User: The target is coproporphyrinogen III oxidase from Brevibacillus: MPLTHEFFLIRKEIMVDRQFYLSPPHEGIVVIHDDIITYIWDSLMWIPTHNPGKRNFPADYGLNYHGVTIVQDGGAALLRDICLSWCTLFSLAPQTFQLKGAYTHSSGERIEEGGYEKIRCDRTELTKLLKDLANLADRALTDGYCILHIGI

The starting design is a 76-residue minibinder: DEFEKLIEEAKEVIEELEEKVKKGEKFSKEQIKRLKELYLKMFELRKGKELTEEEVEVFQKAIRFILAGELDDDDN

Modelled complex:
Amino acid sequence: MPLTHEFFLIRKEIMVDRQFYLSPPHEGIVVIHDDIITYIWDSLMWIPTHNPGKRNFPADYGLNYHGVTIVQDGGAALLRDICLSWCTLFSLAPQTFQLKGAYTHSSGERIEEGGYEKIRCDRTELTKLLKDLANLADRALTDGYCILHIGI
Amino acid sequence: DEFEKLIEEAKEVIEELEEKVKKGEKFSKEQIKRLKELYLKMFELRKGKELTEEEVEVFQKAIRFILAGELDDDDN
């Protein structure tokens, strides 16, 4: 099974405390496998974001792969549009298809003995996931809401 | 088997942290530091592996506890 990124629709005023990360008080969740997130990663780097794991919630761009990220306002609108754009592109694919993932090799192997990960995709499932995230981001445009991302 | 040992060690630390949650106690800085070290090693060694549901759960719990533990840091 792949590791997963979690996206939560939360209210902006929720106090960030220990219980917040252990059990986020959310009104919606979308879960996406890491291999999909990493495949579209460069486009996610365009999104203005904030890091709630640091004092003063510094502004940045893109998701924190090994941490937490807040996506809100114009960033949420861009996340929505990026996901819908990928949806449109993937809707052109065959019903089942493969994406080329990261280059990997087993521990103890020589690097030239590895290969690229193959991400087996079902068009219907992949486009539904991306639409679900786009819809979550669209809901975050409502005043007082944002997206919380927990990486891996 | 190095990977499996790290998973078991992480599970032990997570269980200790879960007990502190039940008792309403703060996480120790040493426990959170240890979990972070384990996480990074497990993450590196997981490349090319097919993870079980149990192993994925350990990763998910670990990142949640690490994030929660970093909020307990003293801001002095």

Where do they meet?

Advisor: The binder's second and third helices and nearby loops cover the target's N-terminal residues M1 and L3, its C-terminal I152, and the loop carrying Y65 and H66. The third helix continues past target E6, R18, Y21 and L22. All structures and binding effects here are computed estimates that still await experimental confirmation.

User: Binder F43 rests against target L3, Y65, H66 and I152, Q60 hydrogen-bonds to target T4, and A68 meets target R18 and L22. Imagine a mutant with F43→L, Q60→M and A68→E. How does its affinity compare?

Advisor: Predicted affinity is far lower, and no reliable binding arrangement emerges. A smaller side chain at 43, a lost hydrogen bond at 60 or a charge beside target L22 could each contribute.

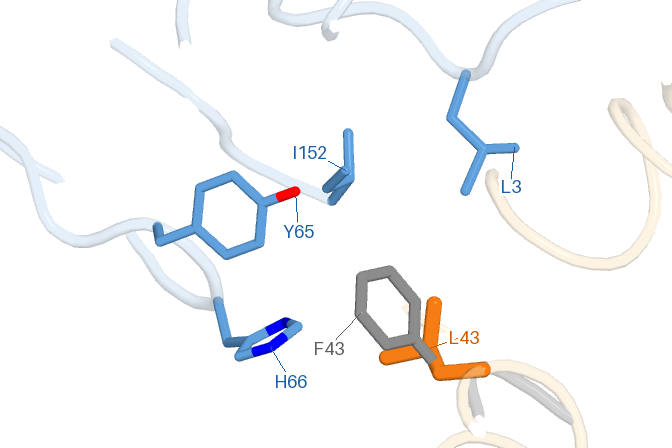
F43→L, overlaid on the earlier pose near target L3, Y65, H66 and I152, with the old side chain gray, the new one orange and target residues blue. These views use one predicted model apiece and draw its polar contacts as dashes; the text follows the consensus of the predictions, so the two can differ.

User: In a binder loop, E50 and L51 hydrogen-bond to the backbone of target M1, and L51 touches target L3. Which direction does binding move with E50→Q and L51→N?

Advisor: It stays flat in the prediction. Both keep their bonds to M1 and N51 adds another, but binder positions 51 and 56 lose touch with L3. The polar gain may offset the lost packing.

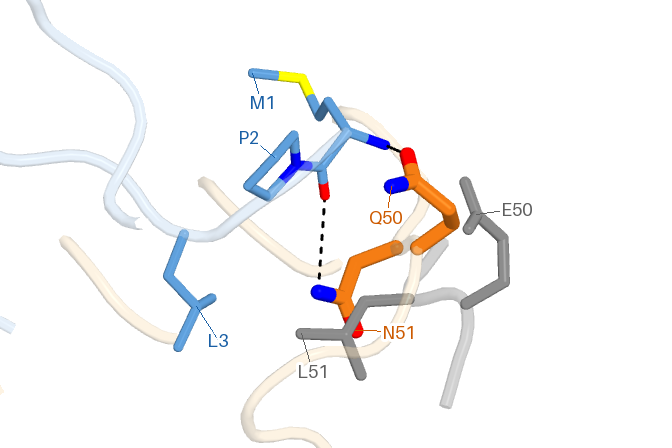
L51→N and E50→Q beside target M1, P2 and L3.

User: R46, in the second helix, only grazes target L3, D34 and Y65. Does a mutant with R46→Y and the same E50→Q retain less affinity than the running best?

Advisor: No, it is predicted to retain about the same. Y46 lies against target L3 and hydrogen-bonds to its backbone, while Q50 still bonds to M1. The added contacts bring no evident gain.

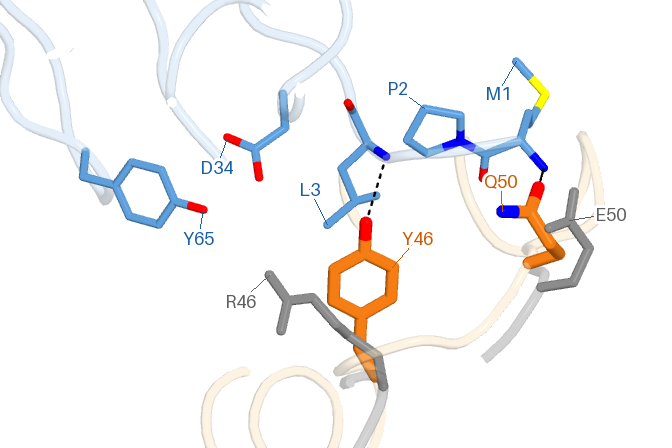
R46→Y and E50→Q near target M1, L3, D34 and Y65.

User: L40, in the second helix, has no lasting target contact, and D72, in the third, just brushes target R18. True or false: L40→F with D72→E would cost some binding.

Advisor: False; it gains predicted binding and becomes the running best. F40 reaches target H66, and E72 forms a salt bridge with R18. Both side chains are longer and plausibly close gaps, though their shares cannot be separated.

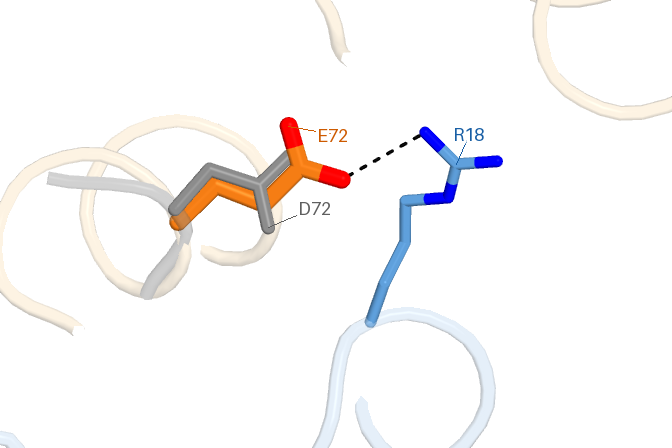
D72→E beside target R18.

User: R46 skims target L3 and Y65, and D74, late in the third helix, skims target G53. What is the expected outcome of R46→M with D74→E?

Advisor: Likely comparable to the running best. M46 hardly meets L3, and E74 hydrogen-bonds to the backbone of target R55. A bond at the rim probably gains little over bonding to water.

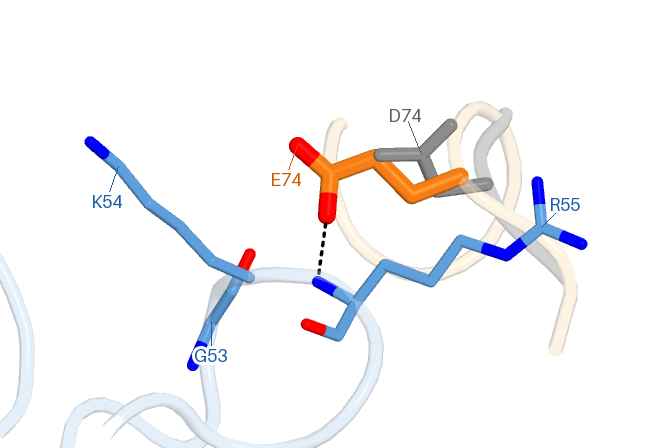
D74→E near target G53, K54 and R55.

User: F27, in a loop, leans on target R18, while L67, in the third helix, nestles against target Y21, G67 and V68. Does F27→L with L67→R help or hurt?

Advisor: It hurts predicted binding. L27 nearly loses R18. R67 keeps leucine's neighbors and bonds to the backbone of target H66, but brings charge into a largely nonpolar patch. Either replacement could be responsible.

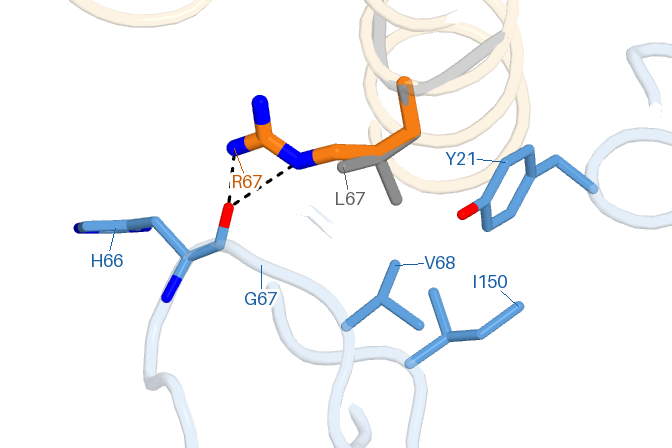
L67→R among target Y21, H66, G67 and V68.

User: F40 touches target H66. R64 forms a salt bridge with target E6, contacts Y21 and L22, and bonds to the L22 backbone. L67 sits as before. How would a mutant with F40→Q, R64→L and L67→M compare?

Advisor: Its modelled affinity is far lower. Q40 leaves H66, and L64 touches target Y21 and I150 without arginine's polar bonds. M67 keeps leucine's partners, while binder A68 loses target L22 and L71 loses target V16. The missing salt bridge is a plausible cause among several.

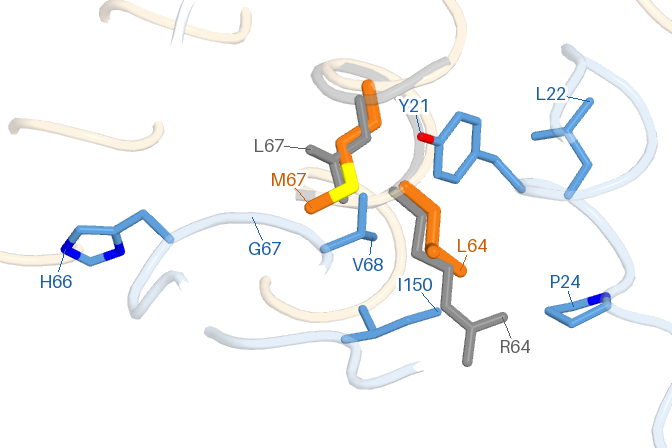
L67→M and R64→L near target Y21, L22, V68 and I150.

User: In the third helix, I63 touches target I152 and F65 touches target L22. D75, in the tail, has no stable contact. Which way does binding move with I63→M, F65→Y and D75→N?

Advisor: Upward, by prediction, and this mutant becomes the running best. M63 now meets target H66, binder Y65 stays on L22, and N75 grazes target V16. Flexible methionine may fit better than branched isoleucine, but no replacement is tested alone.

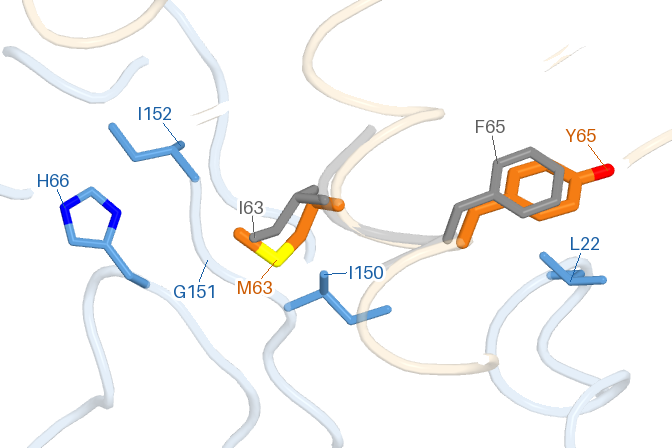
I63→M and F65→Y near target L22, H66 and I152.

User: Y39, in the second helix, touches target I152 and hydrogen-bonds to its backbone. L71, in the third, contacts target V16, D17 and Y21. Does a mutant with Y39→H and L71→A retain less affinity?

Advisor: No, it is predicted to hold more, and takes over as the running best. H39 preserves the hydrogen bond, and A71 still meets D17 and Y21. Binder M63 gains target I152, binder V21 gains target L22, and R64 bonds to the backbone of target Y21. Smaller side chains may let the helices settle more comfortably.

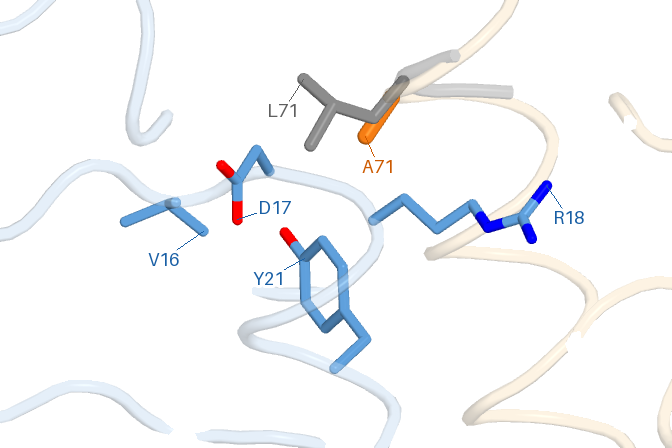
L71→A beside target V16, D17, R18 and Y21.

User: V56, in the third helix, touches target M1 and L3, and L67 lies against target Y21, G67 and V68. True or false: V56→I with L67→R would cost some binding.

Advisor: True, the prediction shows a loss. I56 keeps only M1. R67 bonds to the backbone of target H66 but loses G67, and binder F40 slips off H66. Both mutants with R67 fall behind, suggesting that arginine suits this patch poorly.

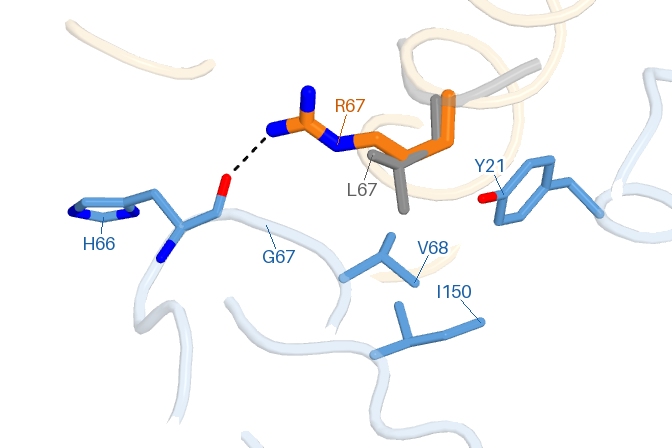
L67→R near target Y21, H66, G67 and V68.

User: R64 now pairs with target E6, bonds to the Y21 backbone and touches P24. A68 faces target R18 and L22. What is expected from R64→Y with A68→W?

Advisor: Binding is likely impaired. Y64 trades the salt bridge for a hydrogen bond to E6 and touches target Y21 and I150. W68 adds Y21, but binder E25 and F27 both lose target R18. The bulky rings may push that loop away.

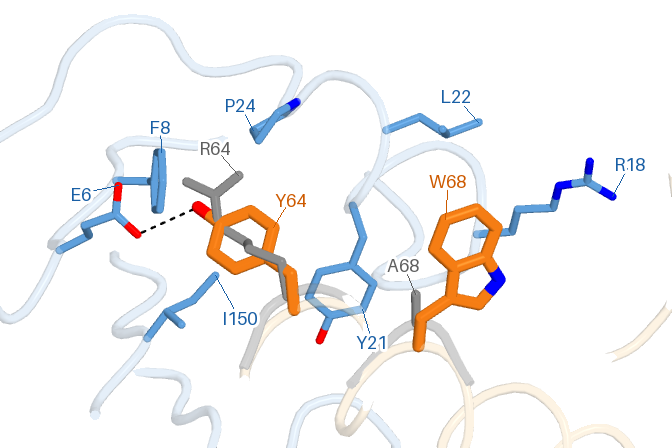
R64→Y and A68→W near target E6, R18, Y21, L22 and I150.

User: In the third helix, Q60 now only brushes target T4, and D73 has no regular partner. Does Q60→R with D73→M help or hurt?

Advisor: Neither, as modelled. R60 lies against target E6 without a salt bridge, and M73 finds no partner. Both positions seem peripheral.

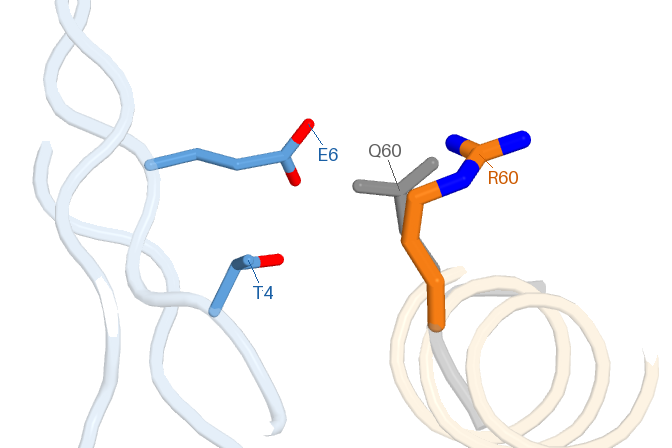
Q60→R beside target T4 and E6.

User: H39 bonds to the backbone of target I152, and L67 meets target Y21, G67 and V68. Imagine H39→D with L67→E. How does affinity compare?

Advisor: Predicted affinity is lower. D39 leaves I152 for a salt bridge with target R55 and a hydrogen bond to H66, while E67 touches Y21, R55 and V68. Binder F40, F43 and M63 lose target H66, L3 and I152, respectively. The new polar bonds apparently cannot repay the disturbed packing.

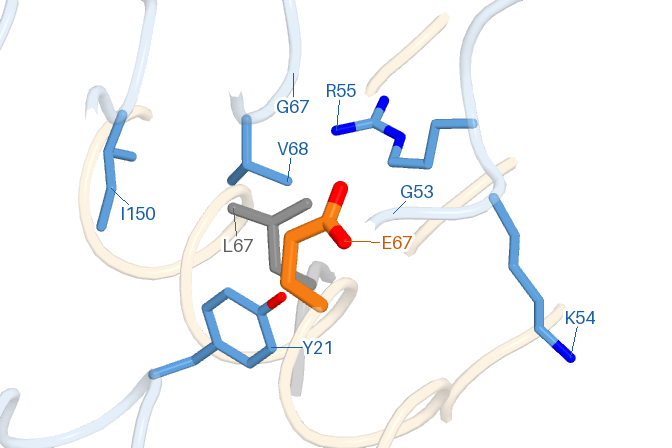
L67→E near target Y21, R55, G67 and V68.

User: A68 sits against target R18 and L22, and E72 makes its salt bridge with R18. Where does binding go with A68→L and E72→V?

Advisor: Downward, in the model. L68 adds target Y21, but V72 loses the target and binder F27 comes off R18. Crowding at 68 and the missing polar partner for R18 are both plausible causes.

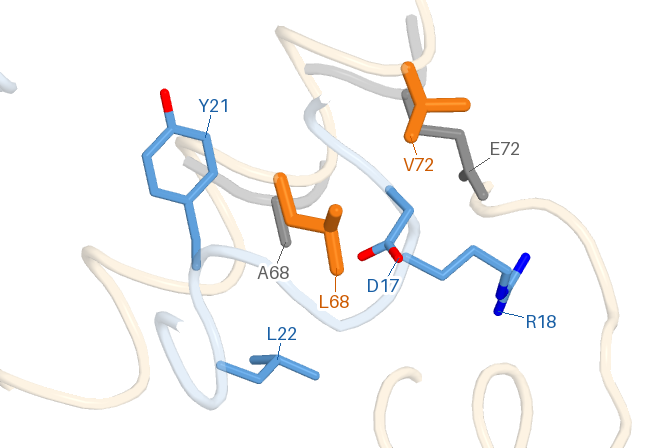
A68→L and E72→V near target R18, Y21 and L22.

User: R46 skims target L3, D34 and Y65, the loop residue G48 skims target E117, and E72 pairs with target R18. Does a mutant with R46→K, G48→E and E72→Q retain less affinity?

Advisor: No, predicted affinity is about the same. K46 touches L3, E48 hydrogen-bonds to target T104 and S106, and Q72 hydrogen-bonds to R18. Binder F40 loses target H66 and F43 loses L3, so gains and losses may cancel.

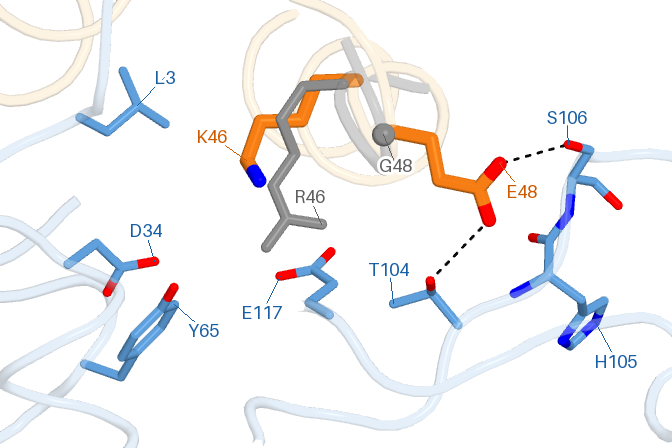
G48→E and R46→K near target L3, T104, S106 and E117.

User: F59, in the third helix, rests on target L3, and A68 on target R18 and L22. True or false: F59→I with A68→E would cost some binding.

Advisor: True, and the predicted loss is large, with no dependable placement on the target. Both mutants containing E68 end this way, suggesting that glutamate fits badly despite the nearby R18. Losing the ring at 59 may also matter.

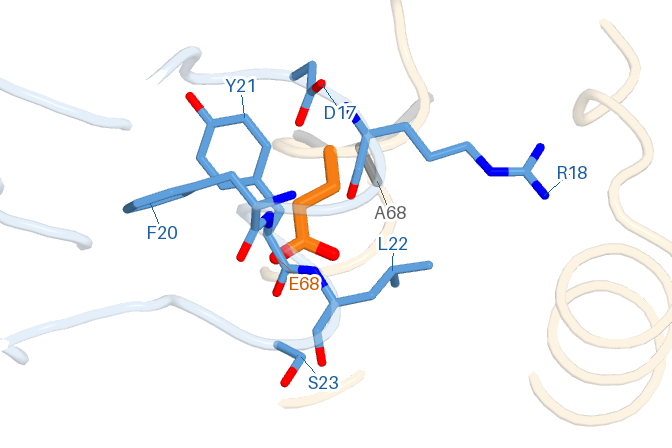
A68→E, overlaid on the earlier pose near target R18, Y21 and L22.

User: R64 engages target E6, Y21 and P24, and A68 meets target R18 and L22. What is the expected outcome of R64→H with A68→P?

Advisor: Binding is likely impaired severely, and the model cannot settle on a bound arrangement. Proline tends to disrupt a helix, and the shorter, mostly neutral histidine is probably a poor partner for E6.

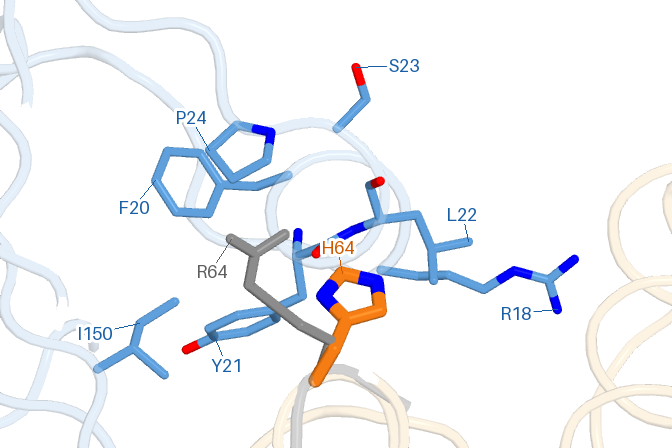
R64→H, overlaid on the earlier pose near target Y21, L22, P24 and I150.

User: F59 touches target L3, and E72 pairs with target R18. Does F59→Y with E72→Q help or hurt?

Advisor: Neither, by prediction. Y59 keeps L3 and adds target I152, and Q72 hydrogen-bonds to R18, though binder F40 again loses target H66 and F43 loses L3. Preserving a ring at 59 and a polar partner for R18 may be enough.

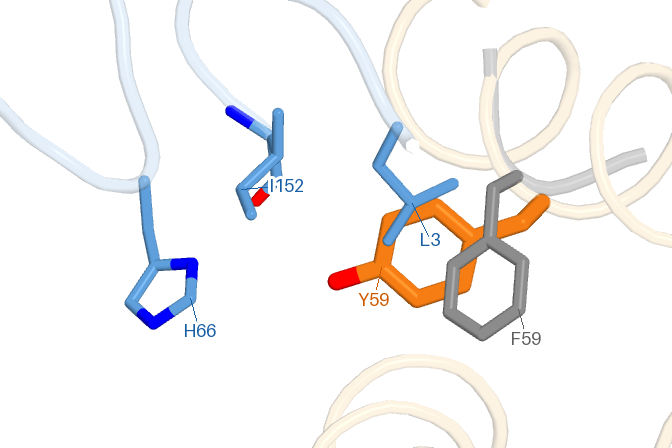
F59→Y beside target L3, H66 and I152.

User: Which design is best overall?

Advisor: The one carrying Y39→H, L40→F, I63→M, F65→Y, L71→A, D72→E and D75→N. Its predicted binding is far better than the starting design's, and its interface is modelled with confidence.

Its sequence is: DEFEKLIEEAKEVIEELEEKVKKGEKFSKEQIKRLKELHFKMFELRKGKELTEEEVEVFQKAMRYILAGEAEDDNN

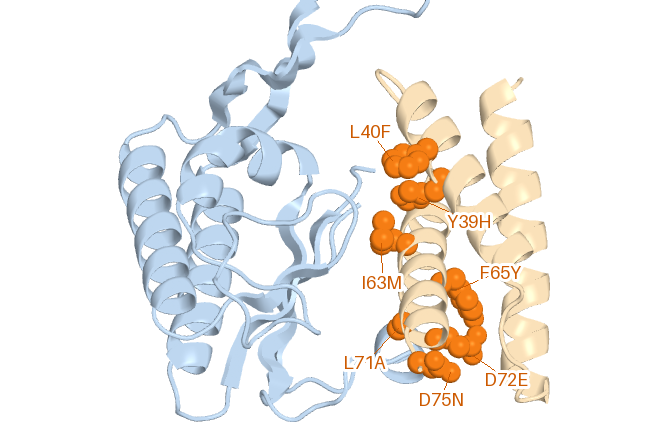
The final complex, with the target pale blue, the binder pale orange and side chains that differ from the start as orange spheres.

User: What does this target want from a binder?

Advisor: The predictions favor a nonpolar center with well-placed polar partners around it, though combined replacements make each position's role an inference. Binder F40, F43, V56, F59 and M63 cover the surface formed by target M1, L3, Y65, H66 and I152, and tyrosine seems acceptable at 59. Binder H39 and L51 bond to the backbone at the target's two ends.

Along the third helix, the predictions favor arginine at 64 for target E6, an aromatic ring at 65 for L22, leucine at 67 for Y21 and V68, and small alanines at 68 and 71. Target R18 is best served by binder F27 together with glutamate or glutamine at 72.

They argue against charge at 67, against bulk, charge or proline at 68, and against giving up R64. Extra contacts from binder positions 46, 48, 50 and 74 bring no clear predicted gain.